The binder covered a mostly helical surface of an antibiotic biosynthesis monooxygenase from Bacillota, together with part of a neighbouring strand. This surface mixed charged and polar side chains with hydrophobic ones.

Target sequence: MIKVIAKSIIKDGELEKVIDLYDELVQKTRQEDGCISYDLFQDINNENILTIVEQWESEEHLETHKKTVHFTRIVPQISDKRLNSEINILTKLK

Starting binder, an 83-residue minibinder: DEAEYEKYYDEIEQRIWEKLKAMGFSDEEIEEFIEMFREFRSNGDPFKSLLDLVQEFLEELGEEYDEELFDQILSVIVDILIF

A model of the two together, with the target as the first chain:
Amino acid sequence: MIKVIAKSIIKDGELEKVIDLYDELVQKTRQEDGCISYDLFQDINNENILTIVEQWESEEHLETHKKTVHFTRIVPQISDKRLNSEINILTKLK
Amino acid sequence: DEAEYEKYYDEIEQRIWEKLKAMGFSDEEIEEFIEMFREFRSNGDPFKSLLDLVQEFLEELGEEYDEELFDQILSVIVDILIF
Repeated sequence: MIKVIAKSIIKDGELEKVIDLYDELVQKTRQEDGCISYDLFQDINNENILTIVEQWESEEHLETHKKTVHFTRIVPQISDKRLNSEINILTKLK
Repeated sequence: DEAEYEKYYDEIEQRIWEKLKAMGFSDEEIEEFIEMFREFRSNGDPFKSLLDLVQEFLEELGEEYDEELFDQILSVIVDILIF
């Protein structure tokens, strides 16, 4: 089981576009084999800080996700609208 | 031949540069890919993906389709972008 925590700081003026892009990405990603959960969160103190919390059955499922049409079409566009990002790819210890 | 990428390339583009250089691509080949990638990210074409971009790059190099090379390049890019 793999957990991904992906925090992004979005450029001023781009937030609505990024949320719209995430609408499709979240919906299609949740339909993938091996996707346990895929959820978008917004920081309650700073609306431009978005976090995706993902859970995958295996690293192989995560590798497949990165090569889907929806990932390869949408994620590059989102990446163009970030100021900064921080990502942790985690396995569960306890 | 040292890349001038530091002057005009963002952090993602710089990481792509480093990975493609480690794979053995020339500075000129990498500059071409980075220019293609930059336009791809900024234009938001709803019908184009990184799969299409990598294919176009290999076609411009004059290579017949090589599934292994295609997958290697794609993997490098998506590993940088997973976030």

The site ran along the target's helices from Leu62 to Asp80 and extended to strand residue Ile87. The binder met it with its third, fourth and fifth helices and adjoining loops. All structures here were modelled, and every effect on binding is a prediction, not a measurement. Each candidate carried mutations in the binder and was compared with the reference, the best design up to that point.

The first candidate was Leu81→Ala, in the fifth helix, where leucine had rested against target Pro76. It was predicted to bind worse. Alanine only grazed target Ser79, and although binder Ile82 gained a backbone hydrogen bond to target Arg82, binder Arg41 lost its hold on Pro76 and Ser79. The leucine's bulk probably helped seat this part of the interface.

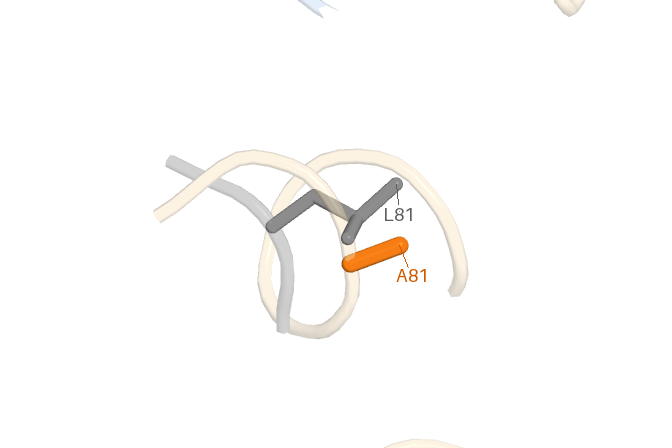
Leu81→Ala with the old binder laid onto the new pose and no target residue near enough to draw; close-ups show old side chains in gray, new ones in orange and target residues in blue. Dashes in these pictures mark polar contacts in a single prediction; the discussion ignores those that don't recur across predictions.

Ser49→Asn/Asp79→Asn/Phe83→Gln changed a loop serine lying against target Thr72 and Arg73, an aspartate paired with target Lys66 but close to Glu63, and the terminal phenylalanine on target Ile87. Computed binding fell sharply. The complex could not be modelled reliably, leaving the individual effects unresolved.

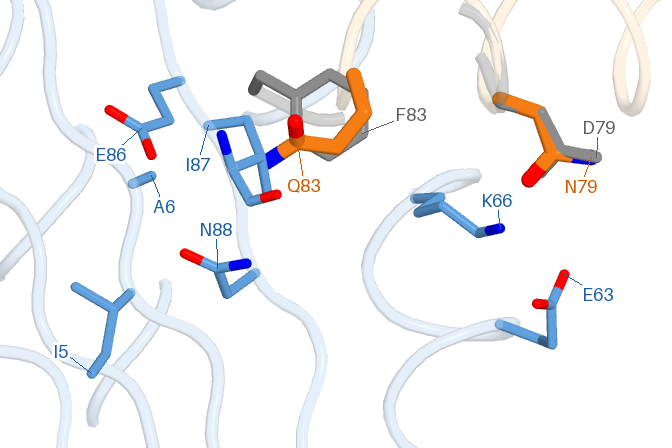
Phe83→Gln and Asp79→Asn laid onto the earlier pose, near target Glu63, Lys66 and Ile87.

Next came Arg41→Lys/Leu50→Met/Val78→Leu/Phe83→Met. Arg41 had hydrogen-bonded to target Ser79 and touched Pro76 and Asp80. Leu50 had met target Thr72 and Pro76, Val78 target Lys66 and Phe71, and Phe83 target Ile87. The candidate ranked far lower, with no dependable binding position. Each swap was chemically conservative, suggesting that shape mattered at one or more of these sites.

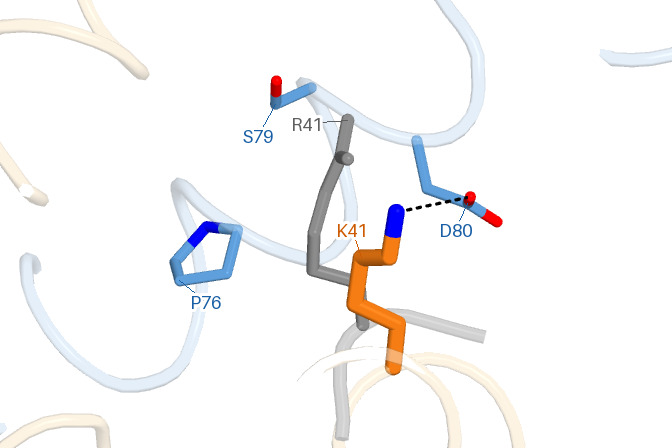
Arg41→Lys beside target Pro76, Ser79 and Asp80.

Leu50→Ile/Asp71→Thr/Val78→Thr revisited Leu50 and Val78 and replaced an aspartate that brushed target Lys67. It underperformed badly in silico. Ile50 kept the leucine's contacts, including a backbone hydrogen bond to target Thr72, but Thr71 disengaged and Thr78 touched its neighbours only lightly. Binder Ser75 lost its bond to Lys67, while Phe83 gained contacts. A hydroxyl near target Phe71 may have been costly, though that mutation was not isolated.

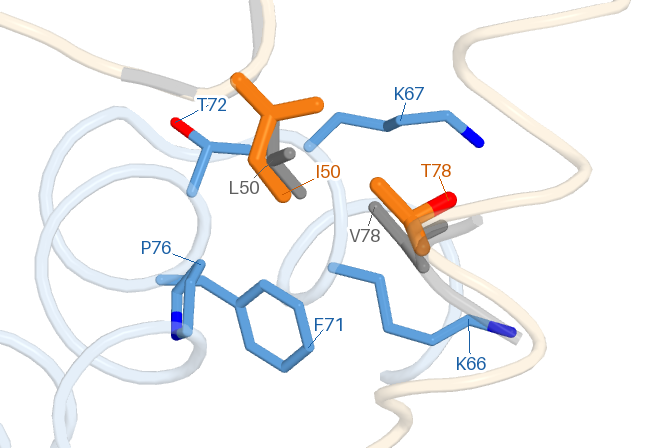
Leu50→Ile and Val78→Thr among target Lys66, Lys67, Phe71, Thr72 and Pro76.

In Phe40→Leu/Lys48→Gln/Val54→Ile, the phenylalanine had leaned on target Pro76, the lysine had skimmed target Arg73, and the valine had no lasting target contact. Computed binding went up, and this became the reference. The new residues made much the same contacts. Elsewhere, binder Leu81 gained a backbone hydrogen bond to target Arg82, and binder Asp79 drew away from the like charge of Glu63, although the Ser75 bond to target Lys67 was lost. A subtle reseating may explain the gain.

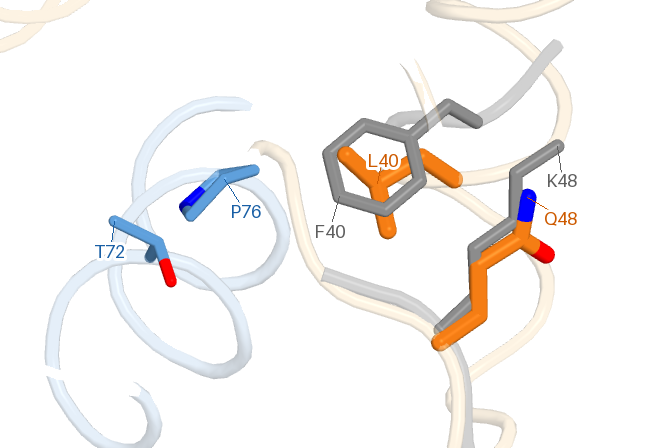
Phe40→Leu and Lys48→Gln with target Thr72 and Pro76.

Ser49→Leu altered only the loop residue against target Thr72 and Arg73. It was predicted to be strongly deleterious, and no trustworthy complex emerged. A bulky hydrophobic side chain probably did not suit this polar spot just before the fourth helix.

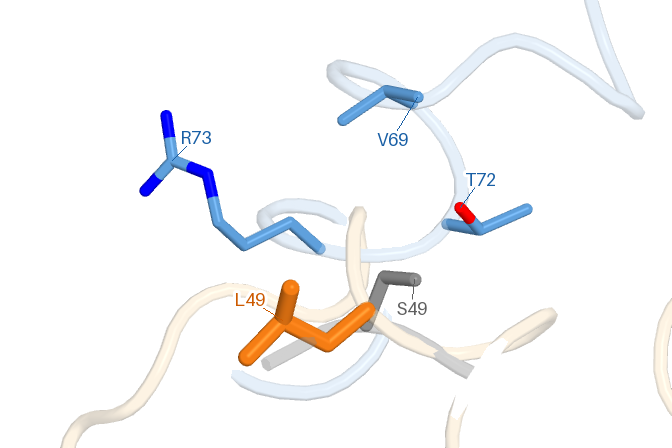
Ser49→Leu laid onto the earlier pose, beside target Val69, Thr72 and Arg73.

Leu40→Met/Arg41→Tyr/Phe83→Leu replaced residues touching target Pro76, the Pro76 to Asp80 stretch, and Ile87, respectively. The candidate was predicted to bind much worse. Met40 and Leu83 kept their partners, but Tyr41 retained only Asp80, without the hydrogen bonds to Ser79. Binder Ile12 reached Ser79, and Ile82 left target Lys66. Losing arginine's long, positively charged hydrogen-bond donor was a plausible cause, though unproven.

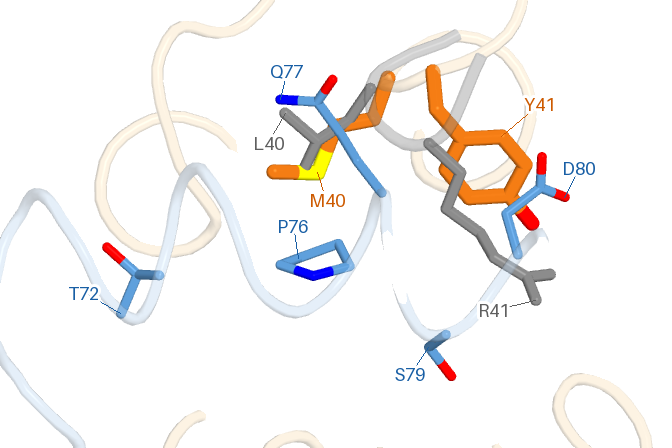
Arg41→Tyr and Leu40→Met with target Pro76, Ser79 and Asp80.

Ser49→Asn was then tried alone at the contact with target Thr72 and Arg73. It ranked far lower, and its placement was uncertain. Polarity evidently was not enough here, and this mutation could have accounted for the earlier result with Asp79→Asn and Phe83→Gln.

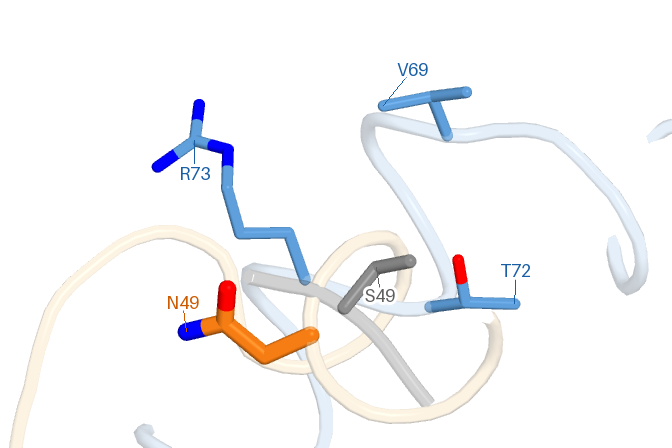
Ser49→Asn laid onto the earlier pose, next to target Val69, Thr72 and Arg73.

Ser49→Thr changed the same serine, again facing target Thr72 and Arg73. It was predicted to be neutral and was not carried forward. Threonine preserved both contacts, while gains and losses elsewhere apparently balanced. Unlike leucine and asparagine, it is short and keeps a hydroxyl, so size, the hydroxyl or both probably mattered.

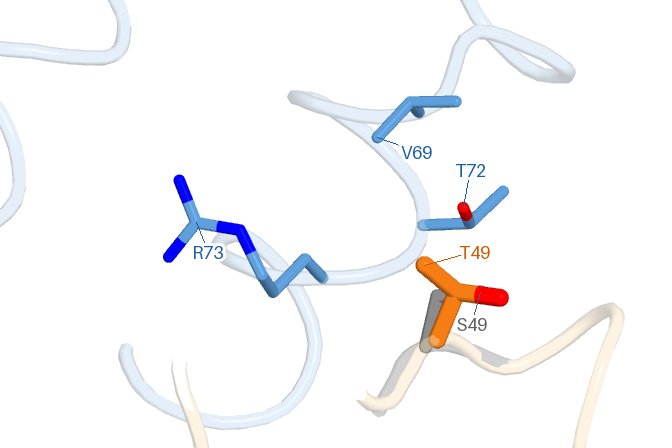
Ser49→Thr with target Val69, Thr72 and Arg73.

Asn43→Gly removed a loop side chain that had made no consistent contact with the target. The candidate outperformed the reference in silico and replaced it. Glycine lay just within reach of target Gln77, and binder Ser75 regained its hydrogen bond to target Lys67. Glycine allows backbone angles that most residues resist, which may have eased the turn after the third helix.

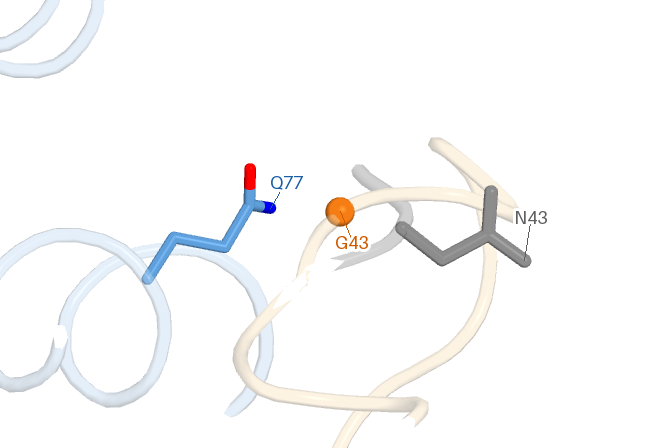
Asn43→Gly near target Gln77.

Phe83→Gln, on its own, replaced the terminal ring resting on target Ile87. Computed binding was essentially unchanged, and the reference stayed. Glutamine merely brushed target Ser85. Binder Asp79 and Ile82 lost their contacts with target Lys66, and Ser75 its bond to Lys67. The contacts did not explain why these losses cost so little.

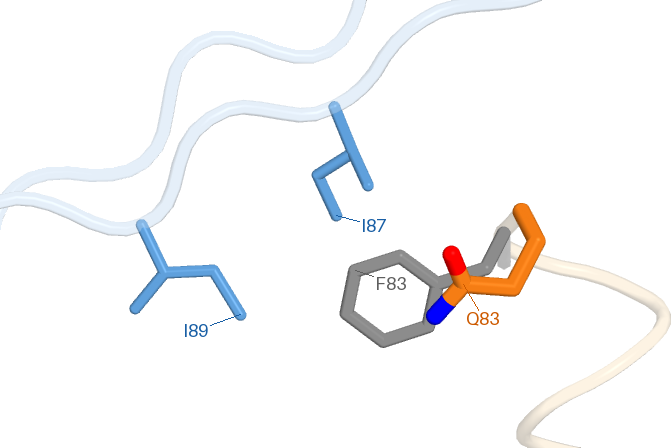
Phe83→Gln beside target Ile87 and Ile89.

Leu40→Met/Pro46→Gln/Val78→Tyr involved the leucine on target Pro76, a proline whose backbone hydrogen-bonded to target Arg73, and the valine by target Lys66. Computed binding dropped steeply, with no credible arrangement of the complex. Tyrosine may have crowded the valine's space, or the loop may have needed proline's rigidity.

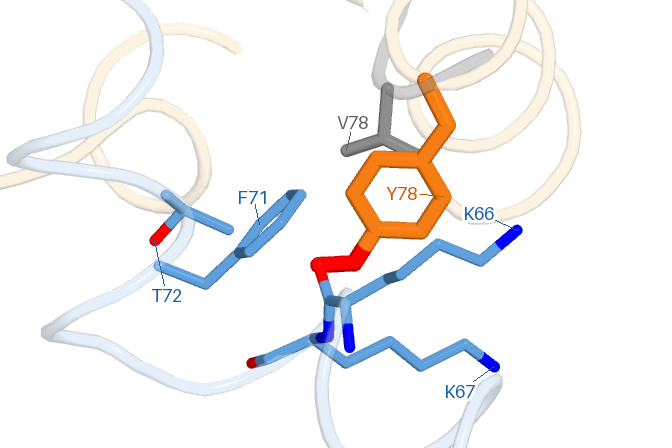
Val78→Tyr among target Lys66, Lys67, Phe71 and Thr72.

In Ala22→Lys/Gln48→Lys/Leu51→Gln/Ile82→Met, the alanine had no regular target partner and the glutamine had skimmed target Arg73. Leu51 had lain against target Val69 and Thr72, and Ile82 against target Lys66, Phe71 and Ile87. The set was predicted to be beneficial and became the reference. Gln51 hydrogen-bonded to Thr72 and the backbone of target Lys67, Met82 kept the isoleucine's partners, and neither lysine added a contact. Binder Ser49 lost Arg73, and Leu81 its bond to target Arg82. An amide satisfying nearby polar groups was an appealing explanation, but Gln51 was not tested alone.

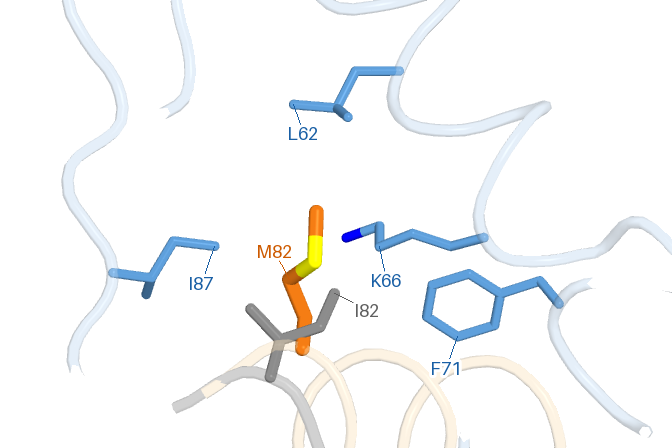
Ile82→Met with target Leu62, Lys66, Phe71 and Ile87.

Ile12→Val/Leu50→Trp/Phe83→Asp changed a marginal contact with target Ser79, the leucine bound to target Thr72, and the ring now spanning target Ile87 and Ile89. It ranked much lower and could not be placed with confidence. Tryptophan may have disrupted the close backbone approach to Thr72, and a charge beside the isoleucines may also have hurt.

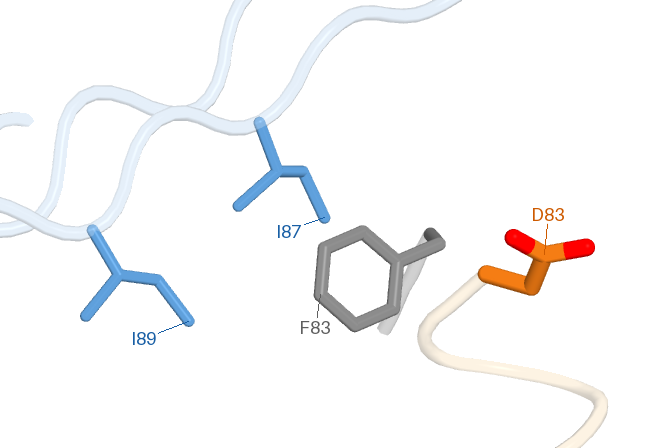
Phe83→Asp next to target Ile87 and Ile89.

Tyr5→Ala trimmed a first-helix residue that had not engaged the target. The candidate ranked level with the reference, which was retained. Alanine also stayed clear of the target, consistent with a position outside the interface, and added contacts from binder Phe83 to target Arg82 and Ser85 brought no evident advantage.

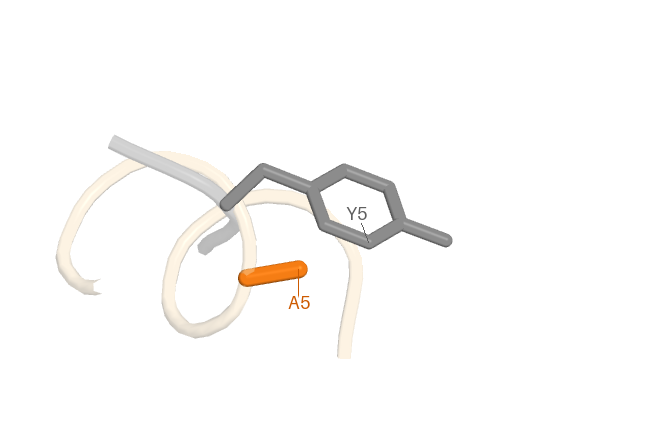
Tyr5→Ala, with no target residue near enough to draw.

Ser49→Asn/Gln51→Pro/Asp79→Asn/Phe83→Gln altered the serine on target Thr72, the glutamine bonded to target Lys67 and Thr72, the aspartate paired with target Lys66, and the ring on the target's strand. Predicted binding was far worse, and the model settled on no reliable complex. Asn49 had been enough to do this before, and proline could not have made glutamine's side-chain hydrogen bonds.

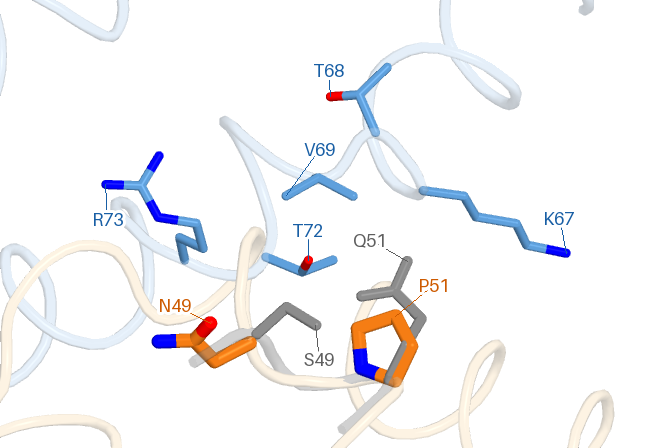
Gln51→Pro and Ser49→Asn laid onto the earlier pose, near target Lys67, Val69, Thr72 and Arg73.

Phe83→Gln was also applied to the current reference, where the ring covered target Ile87 and Ile89. It was again predicted to be neutral and was not kept. Glutamine made only glancing contact with target Ser85 and Ile87, suggesting that the terminal ring contributed little.

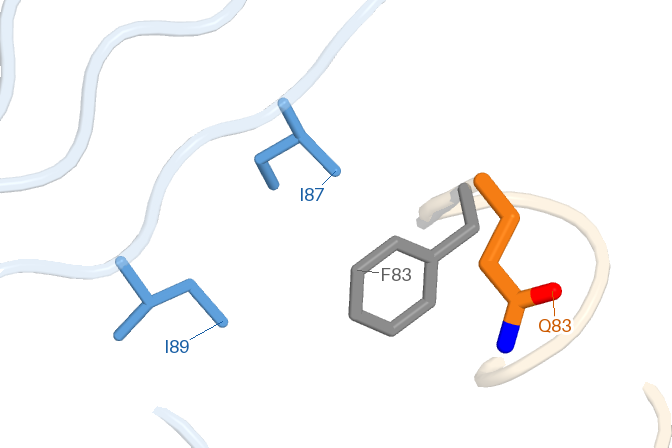
Phe83→Gln with target Ile87 and Ile89.

The best design overall carried Ala22→Lys/Phe40→Leu/Asn43→Gly/Leu51→Gln/Val54→Ile/Ile82→Met, with position 48 back to its original lysine. It ranked far higher than the starting binder, and its interface was modelled with confidence.

Final binder: DEAEYEKYYDEIEQRIWEKLKKMGFSDEEIEEFIEMFRELRSGGDPFKSLQDLIQEFLEELGEEYDEELFDQILSVIVDILMF

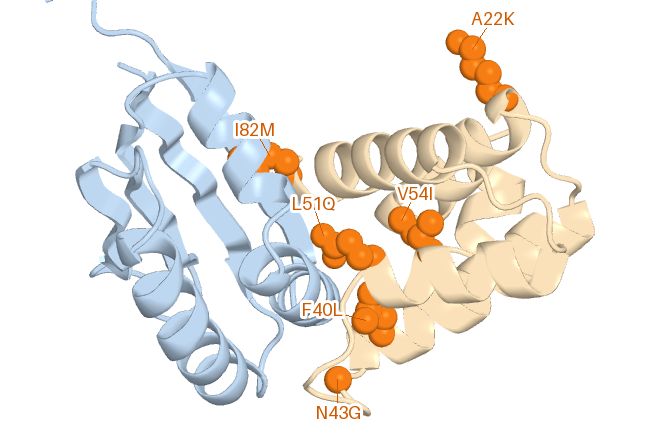
The final complex, with the target in pale blue, the binder in pale orange and side chains that differ from the start as orange spheres.

The predictions favored a close fit around target Thr72 and Pro76. On the binder, the clearest preferences were serine or threonine at 49, leucine over alanine at 81, and glycine over asparagine at 43. With less direct evidence, they favored Arg41 hydrogen-bonding to target Ser79, Leu50 and Gln51 at target Thr72, and Leu40 on target Pro76. Compact Val78 and flexible Met82 supplied hydrophobic contact around target Lys66 and Phe71, flanked by polar contacts from binder Ser75 and Asp79. Position 5 tolerated alanine, and position 83 glutamine. The mutations to avoid were leucine or asparagine at 49 and alanine at 81. Replacing Arg41, Leu50 or Val78 also called for caution, since every candidate that did so ranked far lower, though always with other mutations present.